Student: The target is an acyl carrier protein from Acidobacteriota, and the site is a mostly helical surface where hydrophobic side chains lie among acidic ones.

Its sequence is: METIQQLETIQQHCIKLIATAKKVPPETLSPASTFDEVGLDSLDKVTLAFDVEEAYDIAIPESALATIDNIGAMAAAIQQAVAAKPVTPDSQTSTA

The starting design, a 64-residue minibinder, is: PSISEKLRALVDFYVEKLEKAGKSGAEELKEAVQSLLARYENGEIDDAELALRFYREVKRYRNA

How do they meet?

Tutor: Every structure and effect on binding here is computed, not measured. On binder helix 1, I3, L7 and L10 gather around target L43, and Y14 meets target F50. K6 pairs with target D41 and D44, and K17 with target E54. Binder helix 3 covers target V46, F50 and L65 and offers basic side chains to target E53 and E62. Each variant mutates the incumbent, the best binder so far.

Student: What happens with L10→E + K17→L + K59→Y?

Tutor: It ranks far lower, with no reliable bound structure. L10 covered target L43, while K17 and K59 formed salt bridges to target E54 and E53. Putting an acid against a leucine and removing positive charges could both hurt.

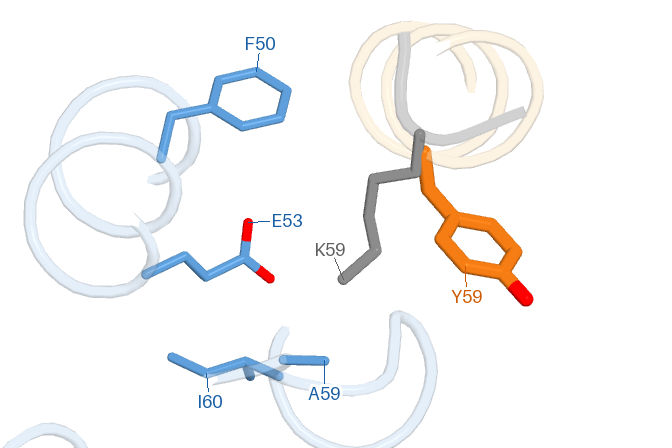
K59→Y, overlaid on the incumbent's pose near target E53 and I60, with the old side chain gray, the new one orange and target residues blue. Only one of the repeated predictions is pictured each time, with dashes for its possible hydrogen bonds; a bond that most other predictions lack is treated as absent in the text.

Student: And L7→K + A48→L + Y55→I?

Tutor: This is predicted to be severely damaging, and the binder's placement becomes uncertain. Y55, on helix 3, lay across target V46, A49, F50 and L65, a span isoleucine probably cannot cover. L7→K also brings charge to a hydrophobic contact, so the cause is unresolved.

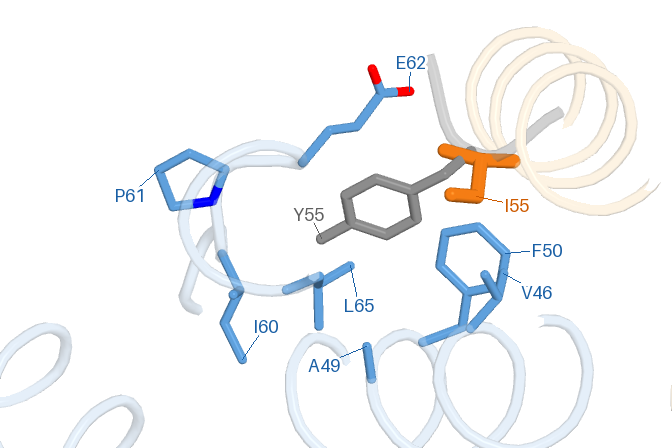
Y55→I beside target V46, A49, F50 and L65.

Student: How does I3→V + Y14→F + Y55→R fare?

Tutor: It ranks lower. R55 forms a salt bridge with target E53 and keeps the hydrogen bond to the target I60 backbone, but leaves target A49 and E62. V3 only grazes target D41 and L43, while F14 still meets target F50. Thinner packing may explain the decline.

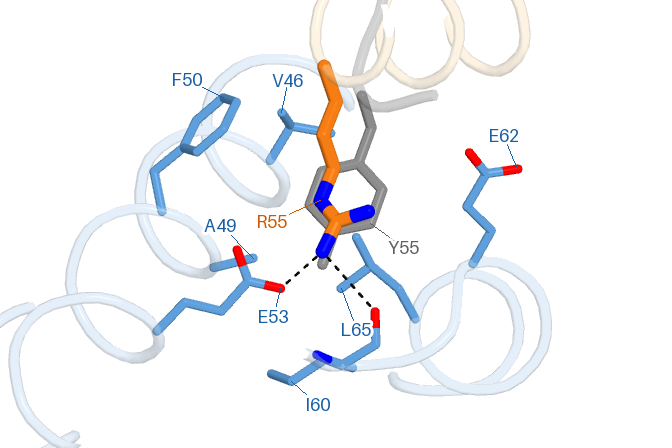
Y55→R with target F50, E53 and I60.

Student: What about I3→V + L7→I + K59→Y?

Tutor: It is computed to be unfavorable. I7 stays against target L43, but V3 loses steady contact. Y59 rests on target A59, giving up lysine's bonds to target E53 and the I60 backbone, which looks like a poor exchange.

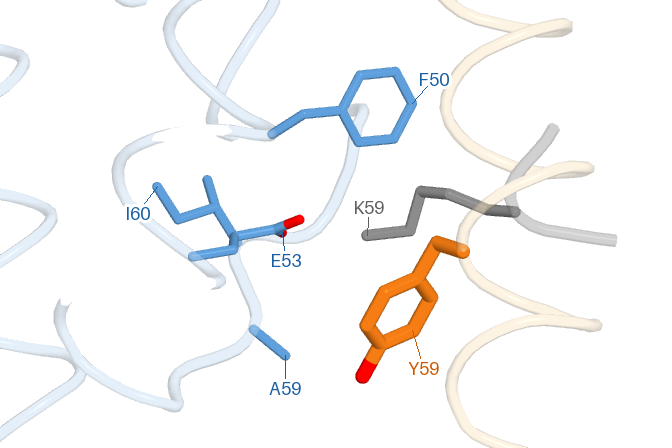
K59→Y near target E53, A59 and I60.

Student: Suppose the mutations are L10→N + A48→P + A51→Y + R56→P.

Tutor: The variant underperforms badly in silico, yielding no dependable complex. The prolines probably disrupt helix 3, and one removes the arginine paired with target E62. Tyrosine may also crowd target S42 and L43, where little A51 fitted.

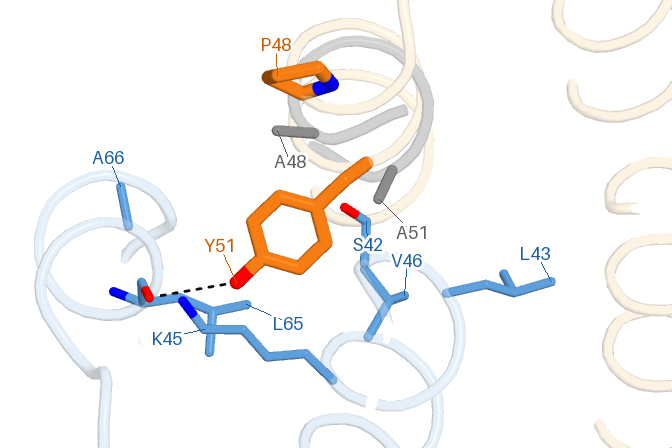
A51→Y + A48→P beside target S42, L43 and V46.

Student: What does K6→Y + K17→S + R62→Q do?

Tutor: It is predicted to be strongly deleterious. Y6 touches target L43 and hydrogen-bonds to target D44, but the salt bridges these positions made to target D41, D44, E54 and E53 disappear. Neutral side chains seem a poor match for this acidic rim.

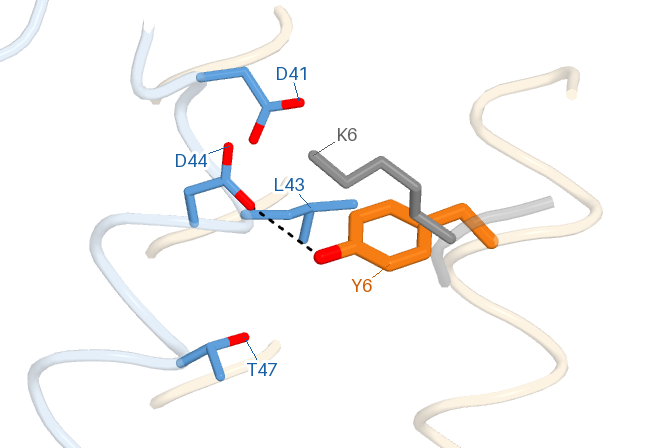
K6→Y with target D41, L43 and D44.

Student: And L7→W + L10→Q + A51→N + L52→I?

Tutor: It ranks far lower, and its contacts cannot be read with confidence. L7, L10 and A51 all surrounded target L43, so added bulk and polarity may spoil that enclosure.

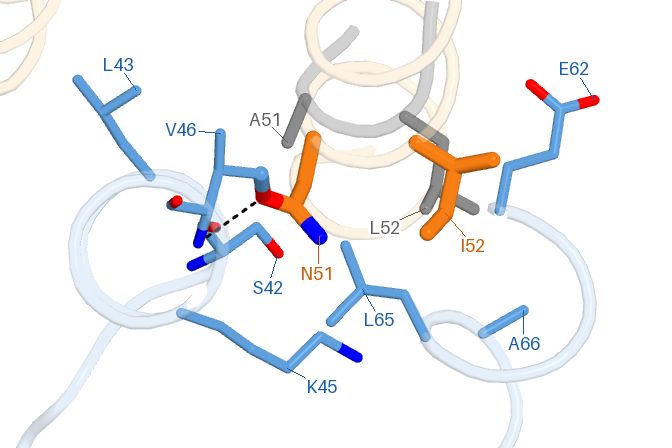
A51→N + L52→I near target S42, L43, L65 and A66.

Student: How about I3→R + K6→D + D47→H + K59→L?

Tutor: It underperforms in silico. H47 settles against target D41, S42 and L43, and L59 against target F50, but R3 has no stable partner and the lysine salt bridges vanish. D6 also places an acid near target D41 and D44. The new packing apparently does not repay those losses.

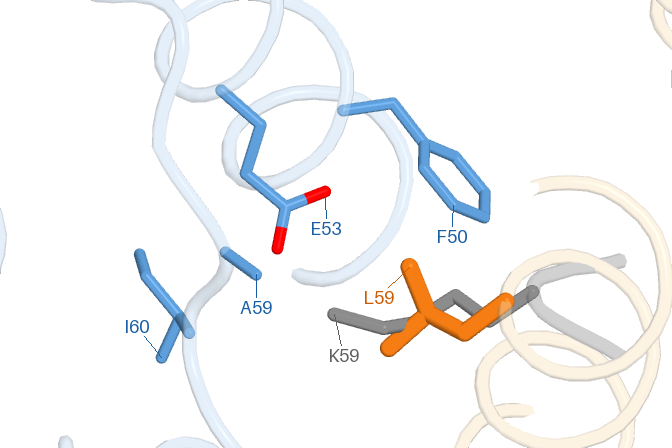
K59→L beside target F50, E53 and I60.

Student: What comes of L7→I + L52→V + Y55→L?

Tutor: It is computed to be highly unfavorable, with no trustworthy docking. All the replacements are hydrophobic, so shape and reach probably matter. L52 extended to target L65 and A66, and the Y55 ring offered a broad face that leucine lacks.

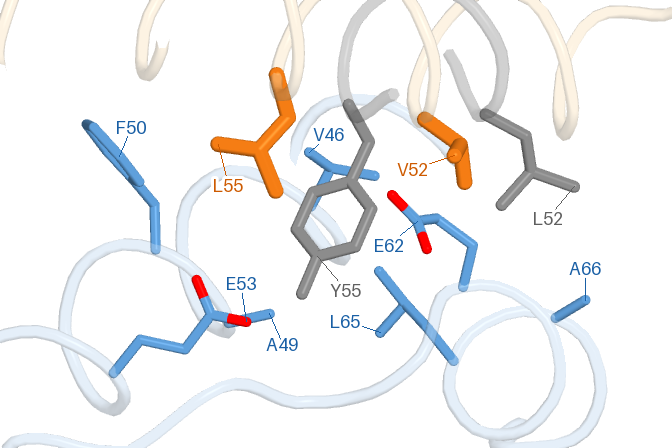
Y55→L + L52→V with target V46, F50, L65 and A66.

Student: And I3→L + K6→M + A48→L + F54→Y?

Tutor: It ranks much lower. L3 and M6 lie against target L43, L48 meets target S42, and Y54 keeps target V46. However, methionine cannot pair with target D41 and D44, and binder A51 slips off target L43. The lost charge is a plausible contributor, though it is not isolated.

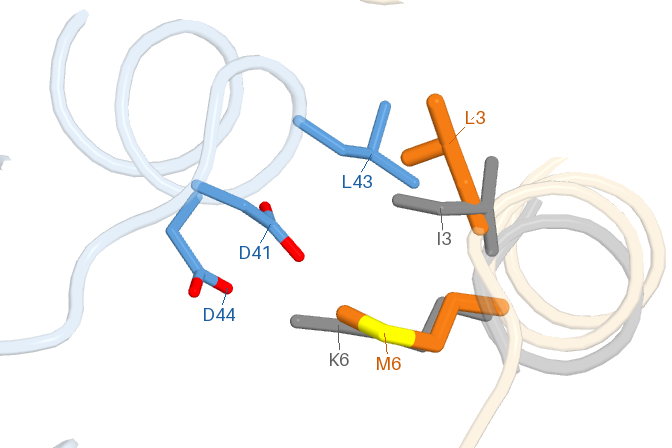
K6→M + I3→L near target D41, L43 and D44.

Student: What about Y14→K + F54→R + Y55→E + R62→K?

Tutor: It is predicted to be very damaging, and no convincing bound arrangement emerges. Charged groups replace the rings that covered target V46 and F50. Burying charge is costly, and target E53 and E62 may also repel binder E55.

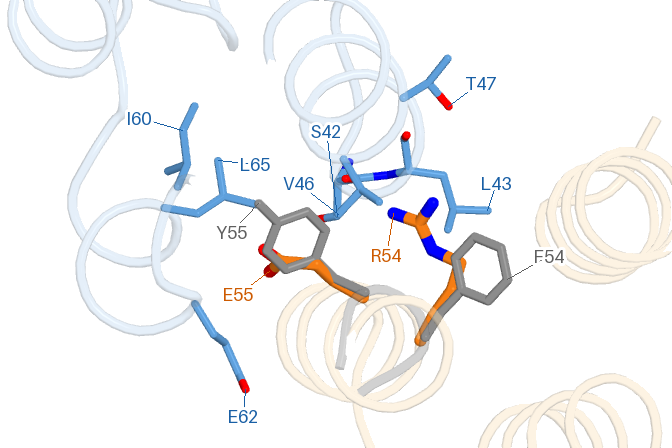
Y55→E + F54→R, overlaid on the incumbent's pose near target V46, E62 and L65.

Student: How does I3→V + L52→D + Y55→F + V58→W compare?

Tutor: It ranks lower. F55 keeps much of tyrosine's packing without its hydrogen bonds, and W58 stays on target F50. D52 abandons target L65 and A66 and merely brushes E62, a like charge. That mismatch may matter, as may V3's faint contact with target L43.

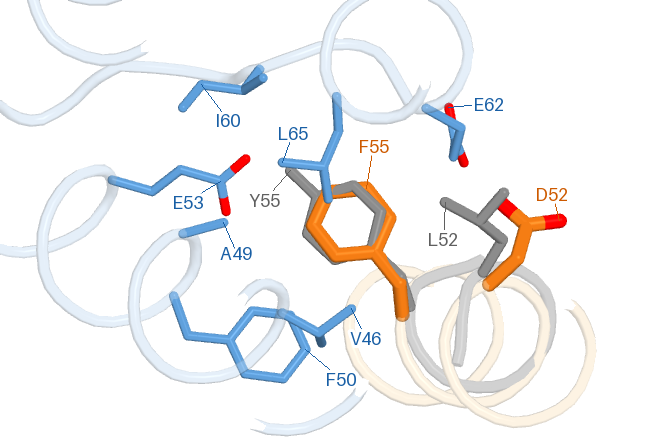
Y55→F + L52→D beside target F50, E62 and L65.

Student: And K6→R + N42→R + L52→M?

Tutor: It is predicted to be neutral, so the starting design remains the incumbent. R6 preserves the salt bridges to target D41 and D44, M52 covers the same residues as leucine, and R42 on helix 2 makes no lasting contact. Binder D47 loses its hydrogen bond to target S42, suggesting that bond is dispensable.

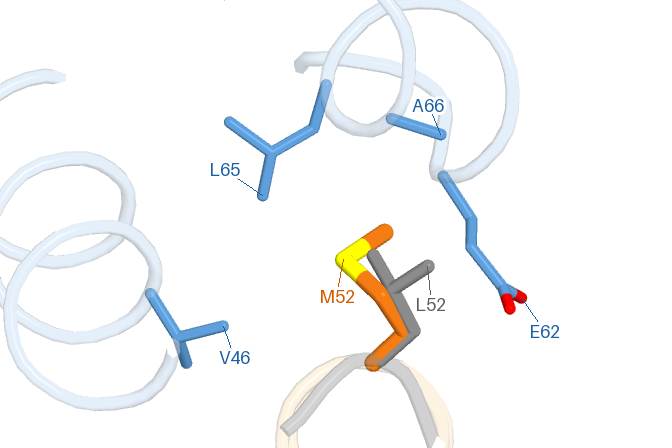
L52→M with target E62, L65 and A66.

Student: What happens with I3→V + K6→L + L7→I + K17→L?

Tutor: It underperforms by a wide margin in silico, and the binder cannot be placed reliably. Helix 1 loses the lysines that reached target D41, D44 and E54, which may help to orient it. The side chains around target L43 change shape too.

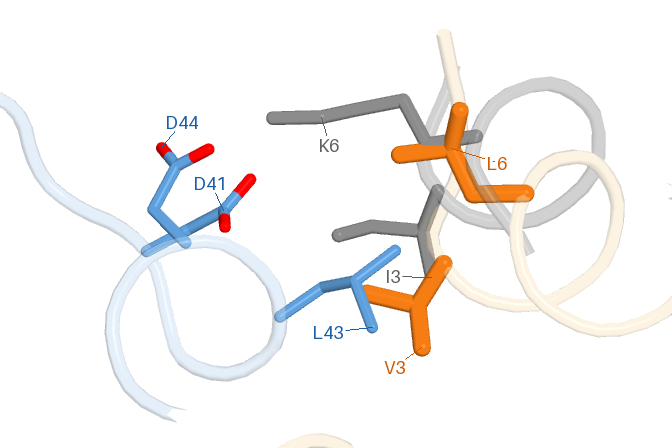
K6→L + I3→V beside target D41, L43 and D44.

Student: How about I3→F + Y14→Q + K17→R?

Tutor: It is predicted to be advantageous and becomes the incumbent, carrying all three mutations forward. F3 keeps target D41 and L43 and extends to S42, although binder D47 loses its hydrogen bond there. Q14 still lies against target F50, and R17 still pairs with target E54. The ring's wider coverage could explain the gain, but no mutation can be credited alone.

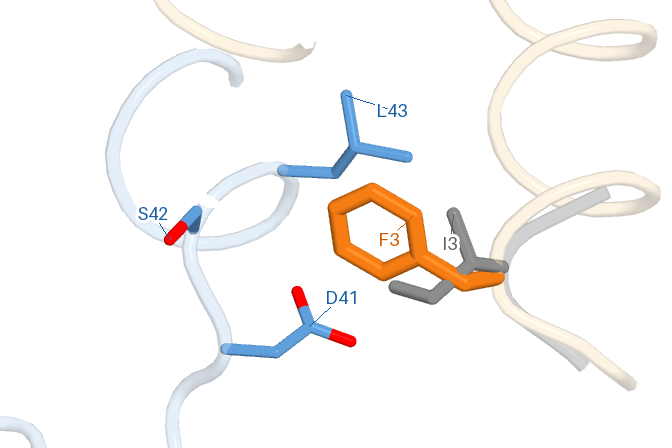
I3→F with target D41, S42 and L43.

Student: From there, what does D47→P + A51→L + L52→I + Y55→F do?

Tutor: It ranks far below the new incumbent. L51 adds contact with target V46, but F3 leaves target D41 and S42, and L10 leaves target L43. Perhaps the larger residue at 51 wedges helix 1 away. I52 also loses target L65 and A66, and F55 lacks tyrosine's hydrogen bonds.

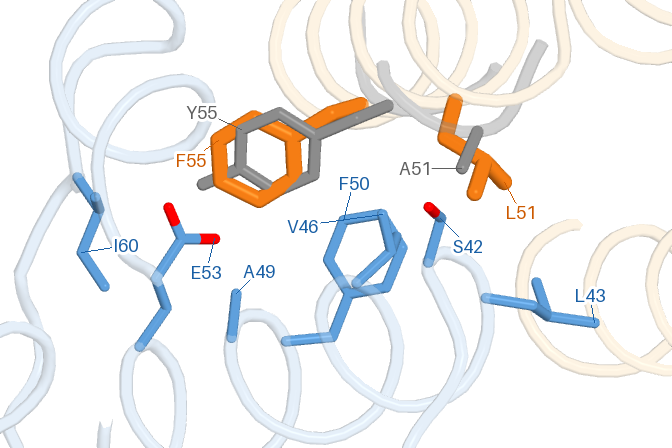
Y55→F + A51→L near target L43, V46 and F50.

Student: And L10→F + R17→E + Y55→F + R56→K?

Tutor: It is computed to be unfavorable. F10 reaches beyond target L43 to T47 and F50, and F55 retains the ring's packing. Yet E17 loses the salt bridge to target E54, K56 loses the one to target E62, and A51 parts from target L43. Broader packing again seems unable to offset lost charge pairing.

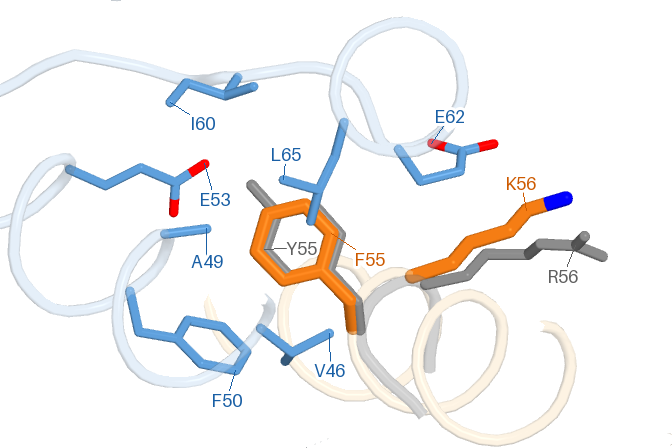
Y55→F + R56→K with target F50, E53 and E62.

Student: What about D12→P + E19→R + Y55→F + Y61→Q?

Tutor: It outperforms the incumbent in silico and replaces it, with all four mutations kept. F55 covers the same patch as tyrosine without hydrogen-bonding to target E53 or I60, so the hydroxyl appears unnecessary. P12 and R19 on helix 1 and Q61 on helix 3 have no stable target partners, and the contacts do not explain the gain. A more positive binder might suit this acidic site.

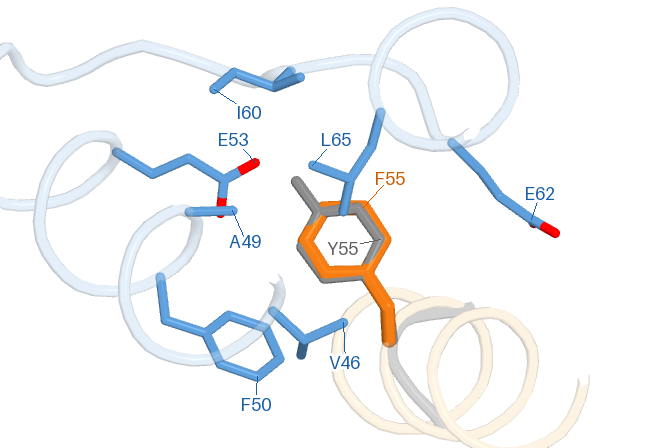
Y55→F beside target V46, F50, E53 and I60.

Student: How does K6→R + L7→V + S24→P fare?

Tutor: It ranks lower and is not kept. R6 still pairs with target D41 and D44, V7 still touches target L43, and P24 sits in a loop without steady contact. Elsewhere, F3 loses target D41, and L52 loses target L65 and A66. Since R6 was tolerated in an earlier variant, the shorter valine or the altered loop may be shifting the fit.

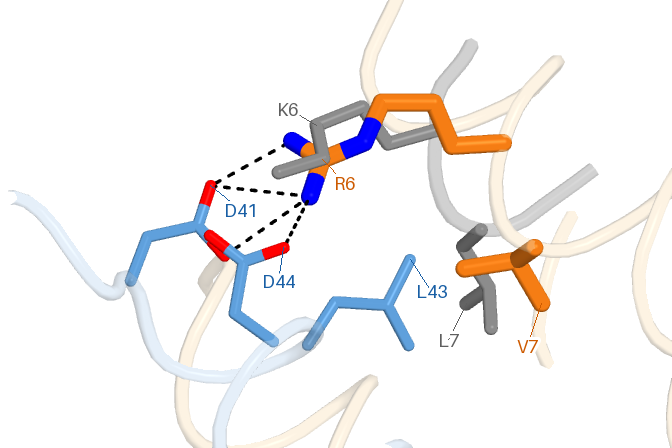
K6→R + L7→V near target D41, L43 and D44.

Student: Which design ranks highest overall?

Tutor: The one carrying I3→F + D12→P + Y14→Q + K17→R + E19→R + Y55→F + Y61→Q. It ranks above the start, and its interface is predicted with confidence.

Its sequence is: PSFSEKLRALVPFQVERLRKAGKSGAEELKEAVQSLLARYENGEIDDAELALRFFREVKRQRNA

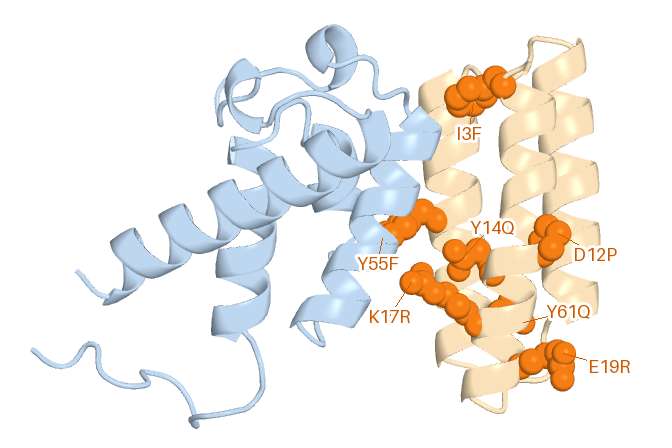
The whole final complex, with the target pale blue, the binder pale orange and side chains that differ from the start as orange spheres.

Student: So what does this target want from a binder?

Tutor: The predictions favor a hydrophobic center edged with positive charge, though the mutations came in groups and each position's role is an inference. Around target L43, they favor binder F3, leucines at 7 and 10, and a small alanine at 51. Over target V46, A49, F50 and L65, they favor an aromatic ring at binder 55, with or without a hydroxyl, supported by F54, V58 and leucine or methionine at 52.

At the rim, they favor lysine or arginine at binder 6 for target D41 and D44, and at binder 17 for target E54. Binder R56 serves target E62, while K59 and R62 serve target E53, with K59 also reaching the target I60 backbone.

The predictions argue against polar residues at binder 7 and 10, bulk at 51, a nonaromatic residue at 55, prolines in helix 3, and trading the rim's salt bridges for extra hydrophobic contact.